Interviewer: The target is a bacterial EPSP synthase, or one domain of it. The site is a greasy stretch of helices edged with charged residues, and a 64-residue minibinder has to cover the grease without stranding those charges. Here are the sequences.

Target: MIRPQKLHNIEIPEELIPNIIDEIPILSILAARSEGTLVLRHASELRFKESDRIKAIVQNLRQIGVEVEEFEDGFQVCGPQSFKGGKITTFGDHRIAMSFAIADLLSDEPIEPDDPDCAAVSFPDFYHILKSVVQA
Starting minibinder: RIYLRVYPEGNNIVISIEMRPDDDDDDEDAAYVDVIADKENHKFFFERLMMGILELIKEFKRRQ

Computed backbone of the complex, before any changes:
């Protein structure tokens, strides 16, 4: 018998941040739906990726109805929160686009990217499987 | 409900994800995945994580 843990922060040890910096967009989606609070600090490198990913994550989460606090070097999101759908901006960033495609699977209303082809060129297998989850 | 953990295990990084129905304690209805990468060679971790999450969601929906 395994009981879910409750009332825990979703802590990422600071020494792991460099190792998972590129996974933070999808982790923010999961954290917003999870019990607990993800507090991300020491991640200002995210602003200098394909896009300012801190801005992208915060702006897009807010656009789909999620409360989130932005820091200069990170953000904080406390779950569980519902995704209410809406239009999001990919900023030409395939990890943002793919992360919010997952969020769409978990959303009460559609999440619509401004550039739906952003990640399809890079990862066609991902979108093939994504469609199978939707249509099945 | 989703439960998310991110933690080190030896020389590895573990992202552990569980999905359960909101008001159902039956473990048969729950699905989970652990996605594991080496701290020193974590190329393609994002891709493996995304694929793992898709399969998790698919499995969770199948169990409903």
């Amino acid at each position: 018998m395994i009981r879910p843990q409750k009332l825990h922060n979703i802590e990422i040890p600071e020494e792991l941040i460099p190792n998972i910096i590129d996974e933070i967009p999808i982790l923010s989606i999961l954290a917003a739906r999870s019990e607990g609070t993800l507090v991300l600090r020491h991640a200002s490198e995210l602003r200098f990726k394909e896009s300012d990913r801190i801005k992208a994550i915060v702006q897009n989460l807010r656009q789909i109805g999620v409360e989130v606090e932005e820091f200069e070097d990170g953000f904080q999101v406390c779950g569980p929160q519902s995704f209410k759908g809406g239009k999001i901006t990919t900023f030409g960033d395939h990890r943002i686009a793919m992360s919010f495609a997952i969020a769409d699977l978990l959303s009460d209303e559609p999440i619509e990217p401004d550039d739906p082809d952003c990640a399809a060129v890079s990862f066609p297998d991902f979108y093939h499987i994504l469609k199978s989850v939707v249509q099945a | 409900r989703i439960y998310l953990r991110v933690y080190p295990e030896g020389n590895n990084i573990v992202i552990s994800i569980e999905m359960r129905p909101d008001d159902d304690d039956d473990d048969e209805d729950a699905a989970y995945v652990d996605v594991i990468a080496d701290k020193e060679n974590h190329k393609f971790f994002f891709e493996r994580l995304m694929m793992g999450i898709l399969e998790l969601i698919k499995e969770f929906k199948r169990r409903q």

Designer: The binder's first strand runs beside the target's Arg33, Ser34 and Glu35, with Leu4 on Ile10, Leu27, Leu30 and Ala31. Its long helix lies over Glu23, Ile26, Ile102 and Phe126. The structures here are modelled and so is every verdict on binding, so take each as a forecast, not a measurement.

Interviewer: The first round pairs Phe45His with Ile53Ala, both on the helix. What happens?

Designer: Predicted binding is greatly reduced, so the template stays. Phe45 sits on the target's Glu23, and Ile53 on Ile26, Leu30 and Ile102. The model can't place the variant reliably, so its new contacts are unreadable. Lost hydrophobic bulk may contribute, but the two substitutions can't be separated.

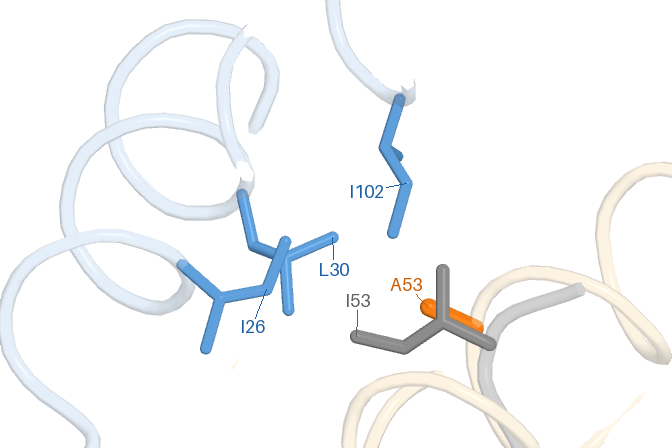
Ile53Ala beside target Ile26, Leu30 and Ile102; old side chain gray, new one orange, target residues blue. These views use one predicted model apiece and draw its polar contacts as dashes; the text counts only contacts that most of the models share.

Interviewer: Next on the helix, Phe46Tyr plus Ile53Val?

Designer: Predicted binding is essentially unchanged, and the template stays. Both residues lose contact with the target's Ile26. Tyr46 keeps its backbone hydrogen bond to Glu23 and its packing on Glu23, Arg95 and Met98; Val53 keeps Leu30 and Ile102. Probably both changes are simply mild: one ring stays a ring, one aliphatic stays aliphatic.

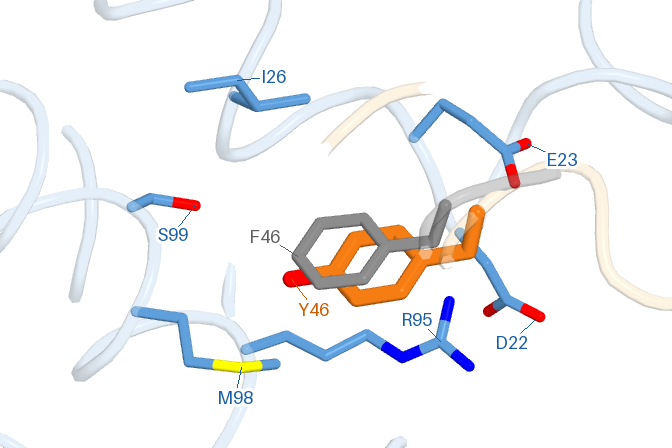
Phe46Tyr near target Glu23, Ile26, Arg95 and Met98.

Interviewer: Then Asp29Gly in a loop, with Met50Ile on the helix?

Designer: This variant is superior by the score and becomes the template. Residue 29 has no steady target contact before or after. Ile50 gives up Met98, gains Phe123, and keeps Ile26, Ile102 and Phe126. Nearby, Ile57 gains Val133 and Lys61's side chain bonds to that residue's backbone. Ile50 plausibly suits this greasy patch, though the gain belongs to the pair.

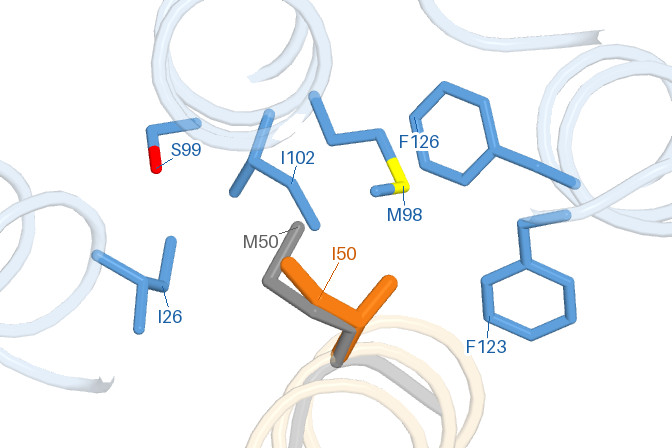
Met50Ile among target Ile26, Met98, Ile102, Phe123 and Phe126.

Interviewer: Lys39Asn, in the loop before the helix, and Leu49Tyr?

Designer: Far less likely to bind, by the model; neither is kept. In the template, Lys39 makes a backbone hydrogen bond to the target's Asn19, and Leu49 packs on Glu23 and Ile26. The variant has no dependable pose, so what replaces those contacts is unknown. Tyrosine's extra size may be a poor fit at 49.

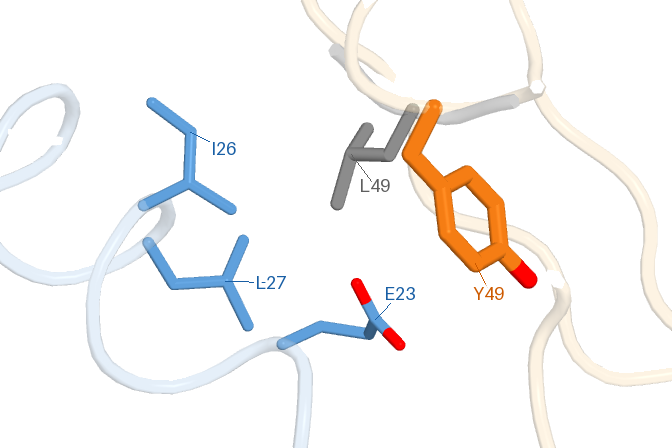
Leu49Tyr beside target Glu23, Ile26 and Leu27.

Interviewer: On the first strand, Leu4Arg plus Tyr7His?

Designer: Predicted affinity falls, and the template holds. Arg4 loses the target's Ile10 and Leu27, keeps Leu30 and Ala31, and gains hydrogen bonds to Asn9. Residue 7 only grazes Leu16 either way. Ile2 also loses its backbone pairing with Glu35. A charged side chain probably pays a price among these aliphatic residues.

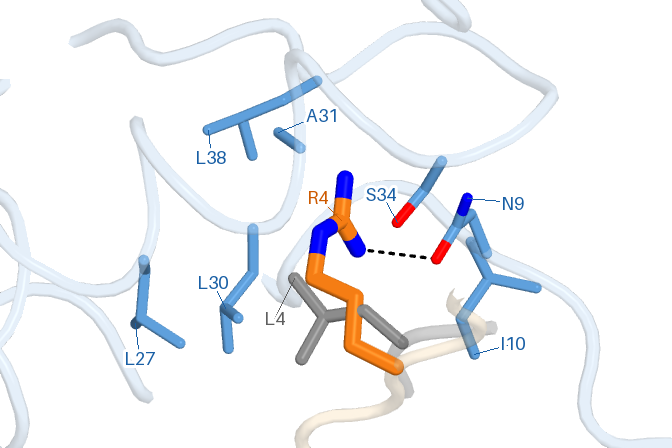
Leu4Arg near target Asn9, Ile10, Leu27, Leu30 and Ala31.

Interviewer: The same strand again: Tyr3His plus Leu4Gln?

Designer: The variant is inferior by the score, so neither substitution carries forward. His3 swaps the target's Glu35 for Leu7. Gln4 keeps Leu30 but loses Ile10, Leu27 and Ala31; it gains a side-chain hydrogen bond to Asn9 and backbone pairing with His8. Polar glutamine may not repay the lost hydrophobic contact, though His3 could share the blame.

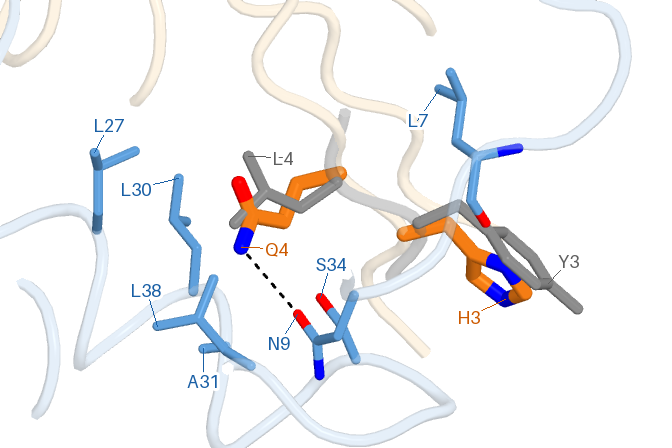
Tyr3His and Leu4Gln near target Leu7, Asn9, Leu27, Leu30 and Ala31.

Interviewer: What about Tyr7Asn with Ile57Ser, far down the helix?

Designer: It is predicted to bind much more weakly, and the template stays. Ile57 packs on the target's Leu105 and Val133; Ser57 keeps only a slight touch on Val133. Asn7 loses a contact that was marginal anyway. Serine is small and polar, a likely poor substitute there, but strand contacts to Ser34 and Glu35 vanish too.

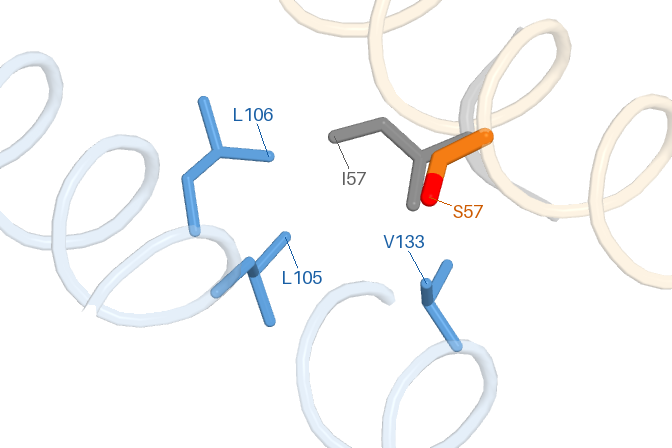
Ile57Ser beside target Leu105, Leu106 and Val133.

Interviewer: Now Ile2Met on the strand and Lys61Arg near the helix end?

Designer: Predicted binding is improved, and both enter the template. Met2 adds the target's Leu30 to its packing on Arg33 and Ser34. It loses the backbone hydrogen bond to Ser34 but keeps the backbone pairing with Glu35. Arg61's side chain now bonds to the backbone of Leu105 instead of Val133. Methionine's length may help it reach Leu30.

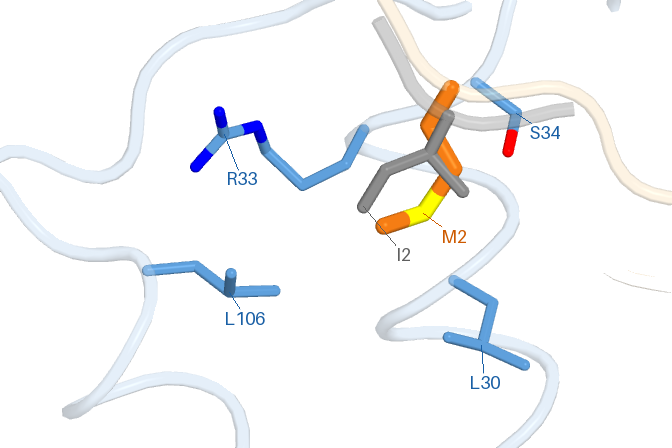
Ile2Met near target Leu30, Arg33, Ser34 and Leu106.

Interviewer: His42Thr in the loop, plus Ile53Thr?

Designer: More likely to bind, by the model, so this is the new template. That is surprising from the substituted residues alone: Thr42 loses a side-chain hydrogen bond to Asn19's backbone, and Thr53 only brushes Leu30 and Ile102. Elsewhere Ile50 gains Met98, Leu54 gains Leu130 and Lys58 gains Val133. Those shifts may compensate, but the contacts don't settle it.

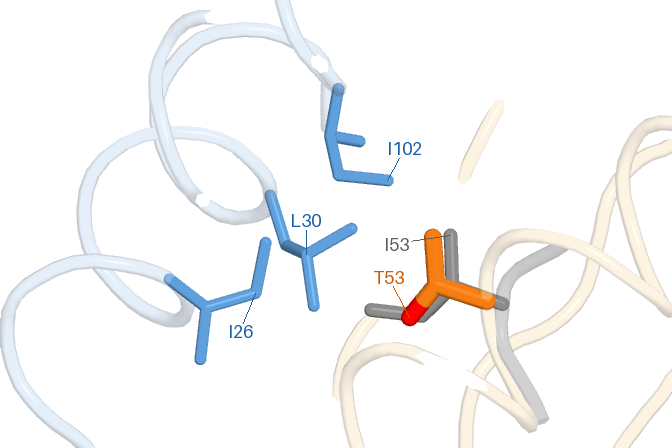
Ile53Thr beside target Ile26, Leu30 and Ile102.

Interviewer: Tyr3Phe on the strand and Leu54Ala on the helix?

Designer: Predicted affinity rises, and both are carried forward. Phe3 still packs on the target's Glu35. Ala54 trades firm packing on Ile102, Phe126, Ile129, Leu130 and Val133 for light touches on some of them, while Lys58 gains Ser132. The contact changes don't explain the improvement.

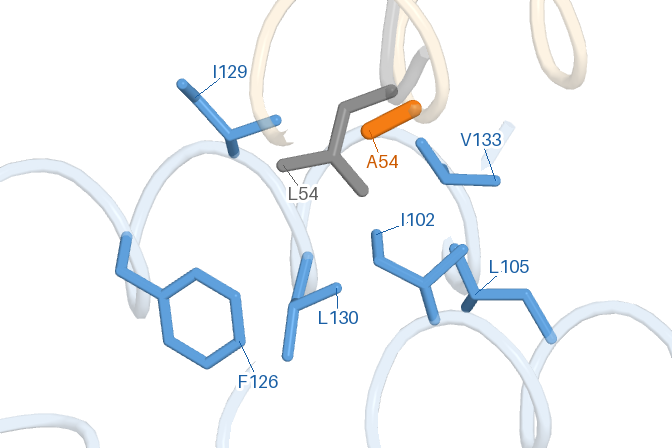
Leu54Ala among target Ile102, Leu105, Phe126, Ile129, Leu130 and Val133.

Interviewer: Arg1Met at the strand's start, with Leu49Glu?

Designer: Predicted binding is sharply reduced; the template is untouched. Arg1 only grazes the target's Glu35, whereas Leu49 packs on Glu23 and Ile26. The pose is unreliable, so the new contacts can't be read. A negative charge placed near Glu23 is a plausible problem.

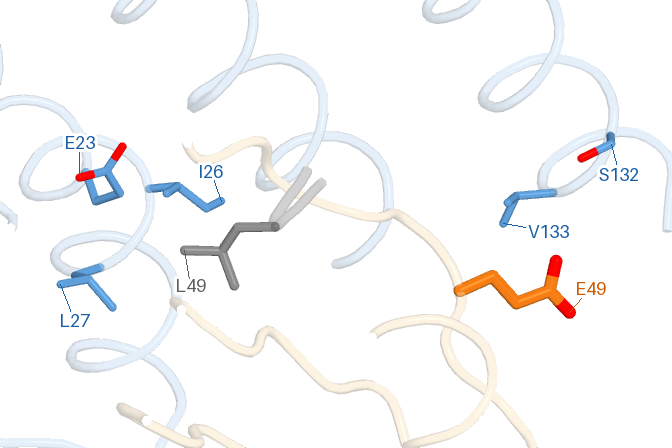
Leu49Glu, laid onto the earlier design's pose, near target Glu23 and Ile26.

Interviewer: Lys39Gln plus a return to Phe45His?

Designer: Much inferior by the score, so the template remains. Gln39 loses the backbone hydrogen bond to Asn19 and barely meets the target's Leu16. His45 still packs on Glu23, so contacts alone don't show why histidine would hurt. The lost loop anchor may matter, but the pair can't be split.

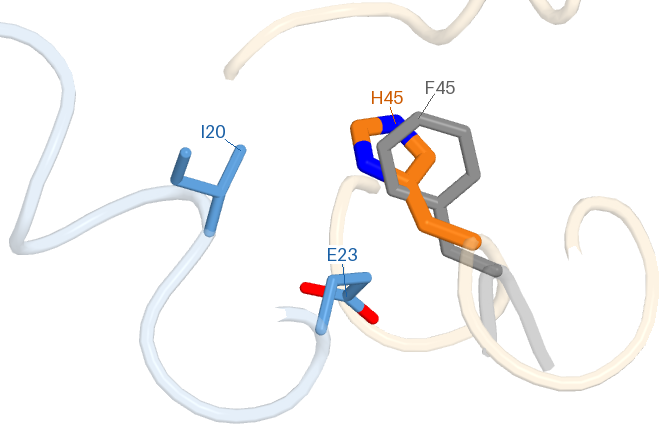
Phe45His beside target Ile20 and Glu23.

Interviewer: Phe46Glu, with Arg61Tyr?

Designer: The variant is predicted to bind far more weakly, and is dropped. Glu46 keeps the backbone hydrogen bond to Glu23 and gains a salt bridge with the target's Arg95, but loses Ile26 and Met98. Tyr61 loses the hydrogen bond to Leu105's backbone. The new salt bridge apparently doesn't make up for those losses.

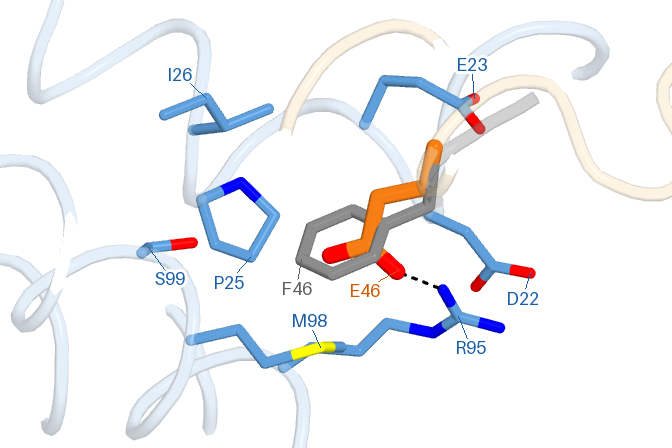
Phe46Glu near target Glu23, Ile26, Arg95 and Met98.

Interviewer: Arg1Phe with Leu49Pro?

Designer: Predicted affinity falls steeply; the template stands. Again the model offers no trustworthy pose, so only the old contacts are known: Arg1 lightly on Glu35, Leu49 on Glu23 and Ile26. Proline is a poor helix residue, so it may disturb the binder's own fold.

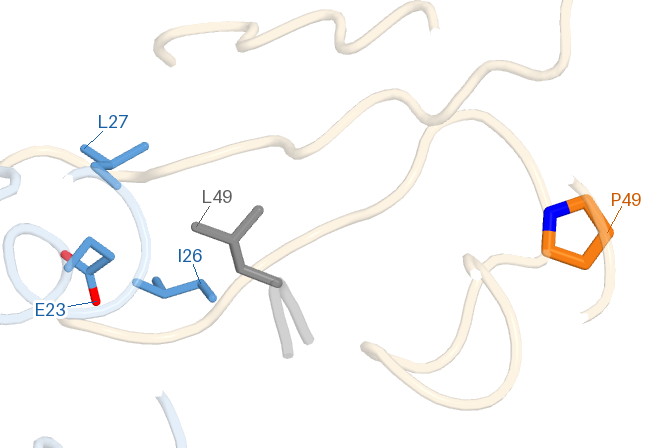
Leu49Pro, laid onto the earlier design's pose, near target Glu23, Ile26 and Leu27.

Interviewer: Phe46Pro and Ala54Ile, both on the helix?

Designer: Less likely to bind, by the model, so neither is kept. Ile54 regains packing on the target's Ile102, Phe126 and Ile129. Pro46, however, loses the backbone hydrogen bond to Glu23 and the packing on Ile26 and Met98. Losing the aromatic ring probably costs more than Ile54 returns.

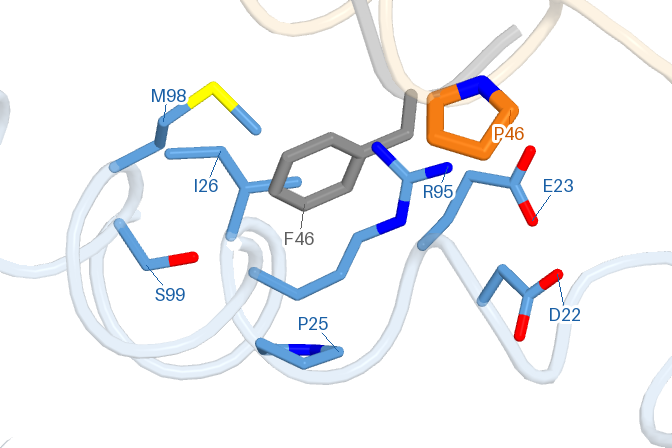
Phe46Pro near target Asp22, Glu23, Ile26, Arg95 and Met98.

Interviewer: And Met2Asp plus Phe3Asp on the strand?

Designer: Predicted binding is greatly reduced, and the template is unchanged. Asp2 keeps Arg33 and the backbone pairing with Glu35 but loses Leu30 and Ser34. Asp3 only skims Ser34 and Glu35. Two added negative charges near Glu35 are a likely penalty.

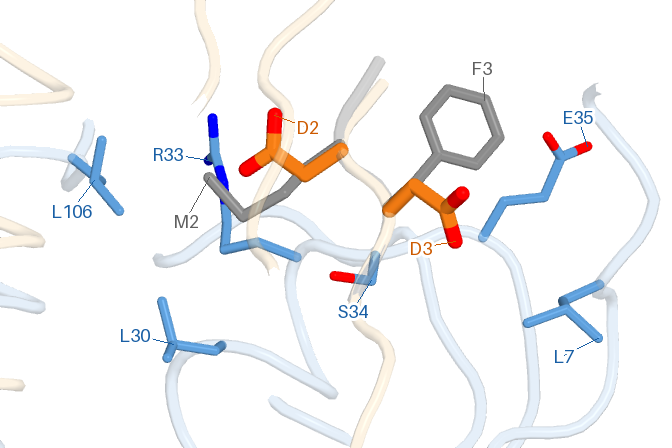
Met2Asp and Phe3Asp near target Leu30, Arg33, Ser34 and Glu35.

Interviewer: Which design ends up best?

Designer: The template from the Tyr3Phe plus Leu54Ala round. It also carries Asp29Gly, Met50Ile, Ile2Met, Lys61Arg, His42Thr and Ile53Thr, and is far superior to the start by the score.

Final design: RMFLRVYPEGNNIVISIEMRPDDDDDDEGAAYVDVIADKENTKFFFERLIMGTAELIKEFRRRQ

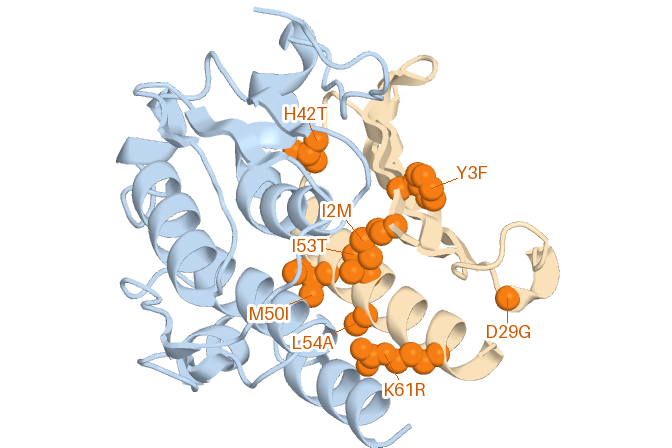
The whole modelled complex, target pale blue and binder pale orange, with side chains that differ from the start as orange spheres.

Interviewer: So what does this target want from a binder?

Designer: The predictions favor hydrophobic side chains where the strand and helix meet the grease. Leu4 faces Ile10, Leu27, Leu30 and Ala31, and both polar replacements score worse. Leu49 looks least forgiving: tyrosine, glutamate and proline all fail badly, always with a partner substitution. At 46 an aromatic is favored, with tyrosine about as good as phenylalanine. Keep Phe45, since histidine does badly in two different pairings, and Ile57 over serine.

On the strand, Met2 and an aromatic at 3 are favored beside Arg33, Ser34 and Glu35; avoid aspartates there. Lys39 is worth keeping for its backbone bond to Asn19, though its own share is unproven. Bulk isn't needed everywhere: Thr53 and Ala54 both sit in improved designs. And a new polar bond, as at 4 or 46, shouldn't be assumed to repay lost hydrophobic packing.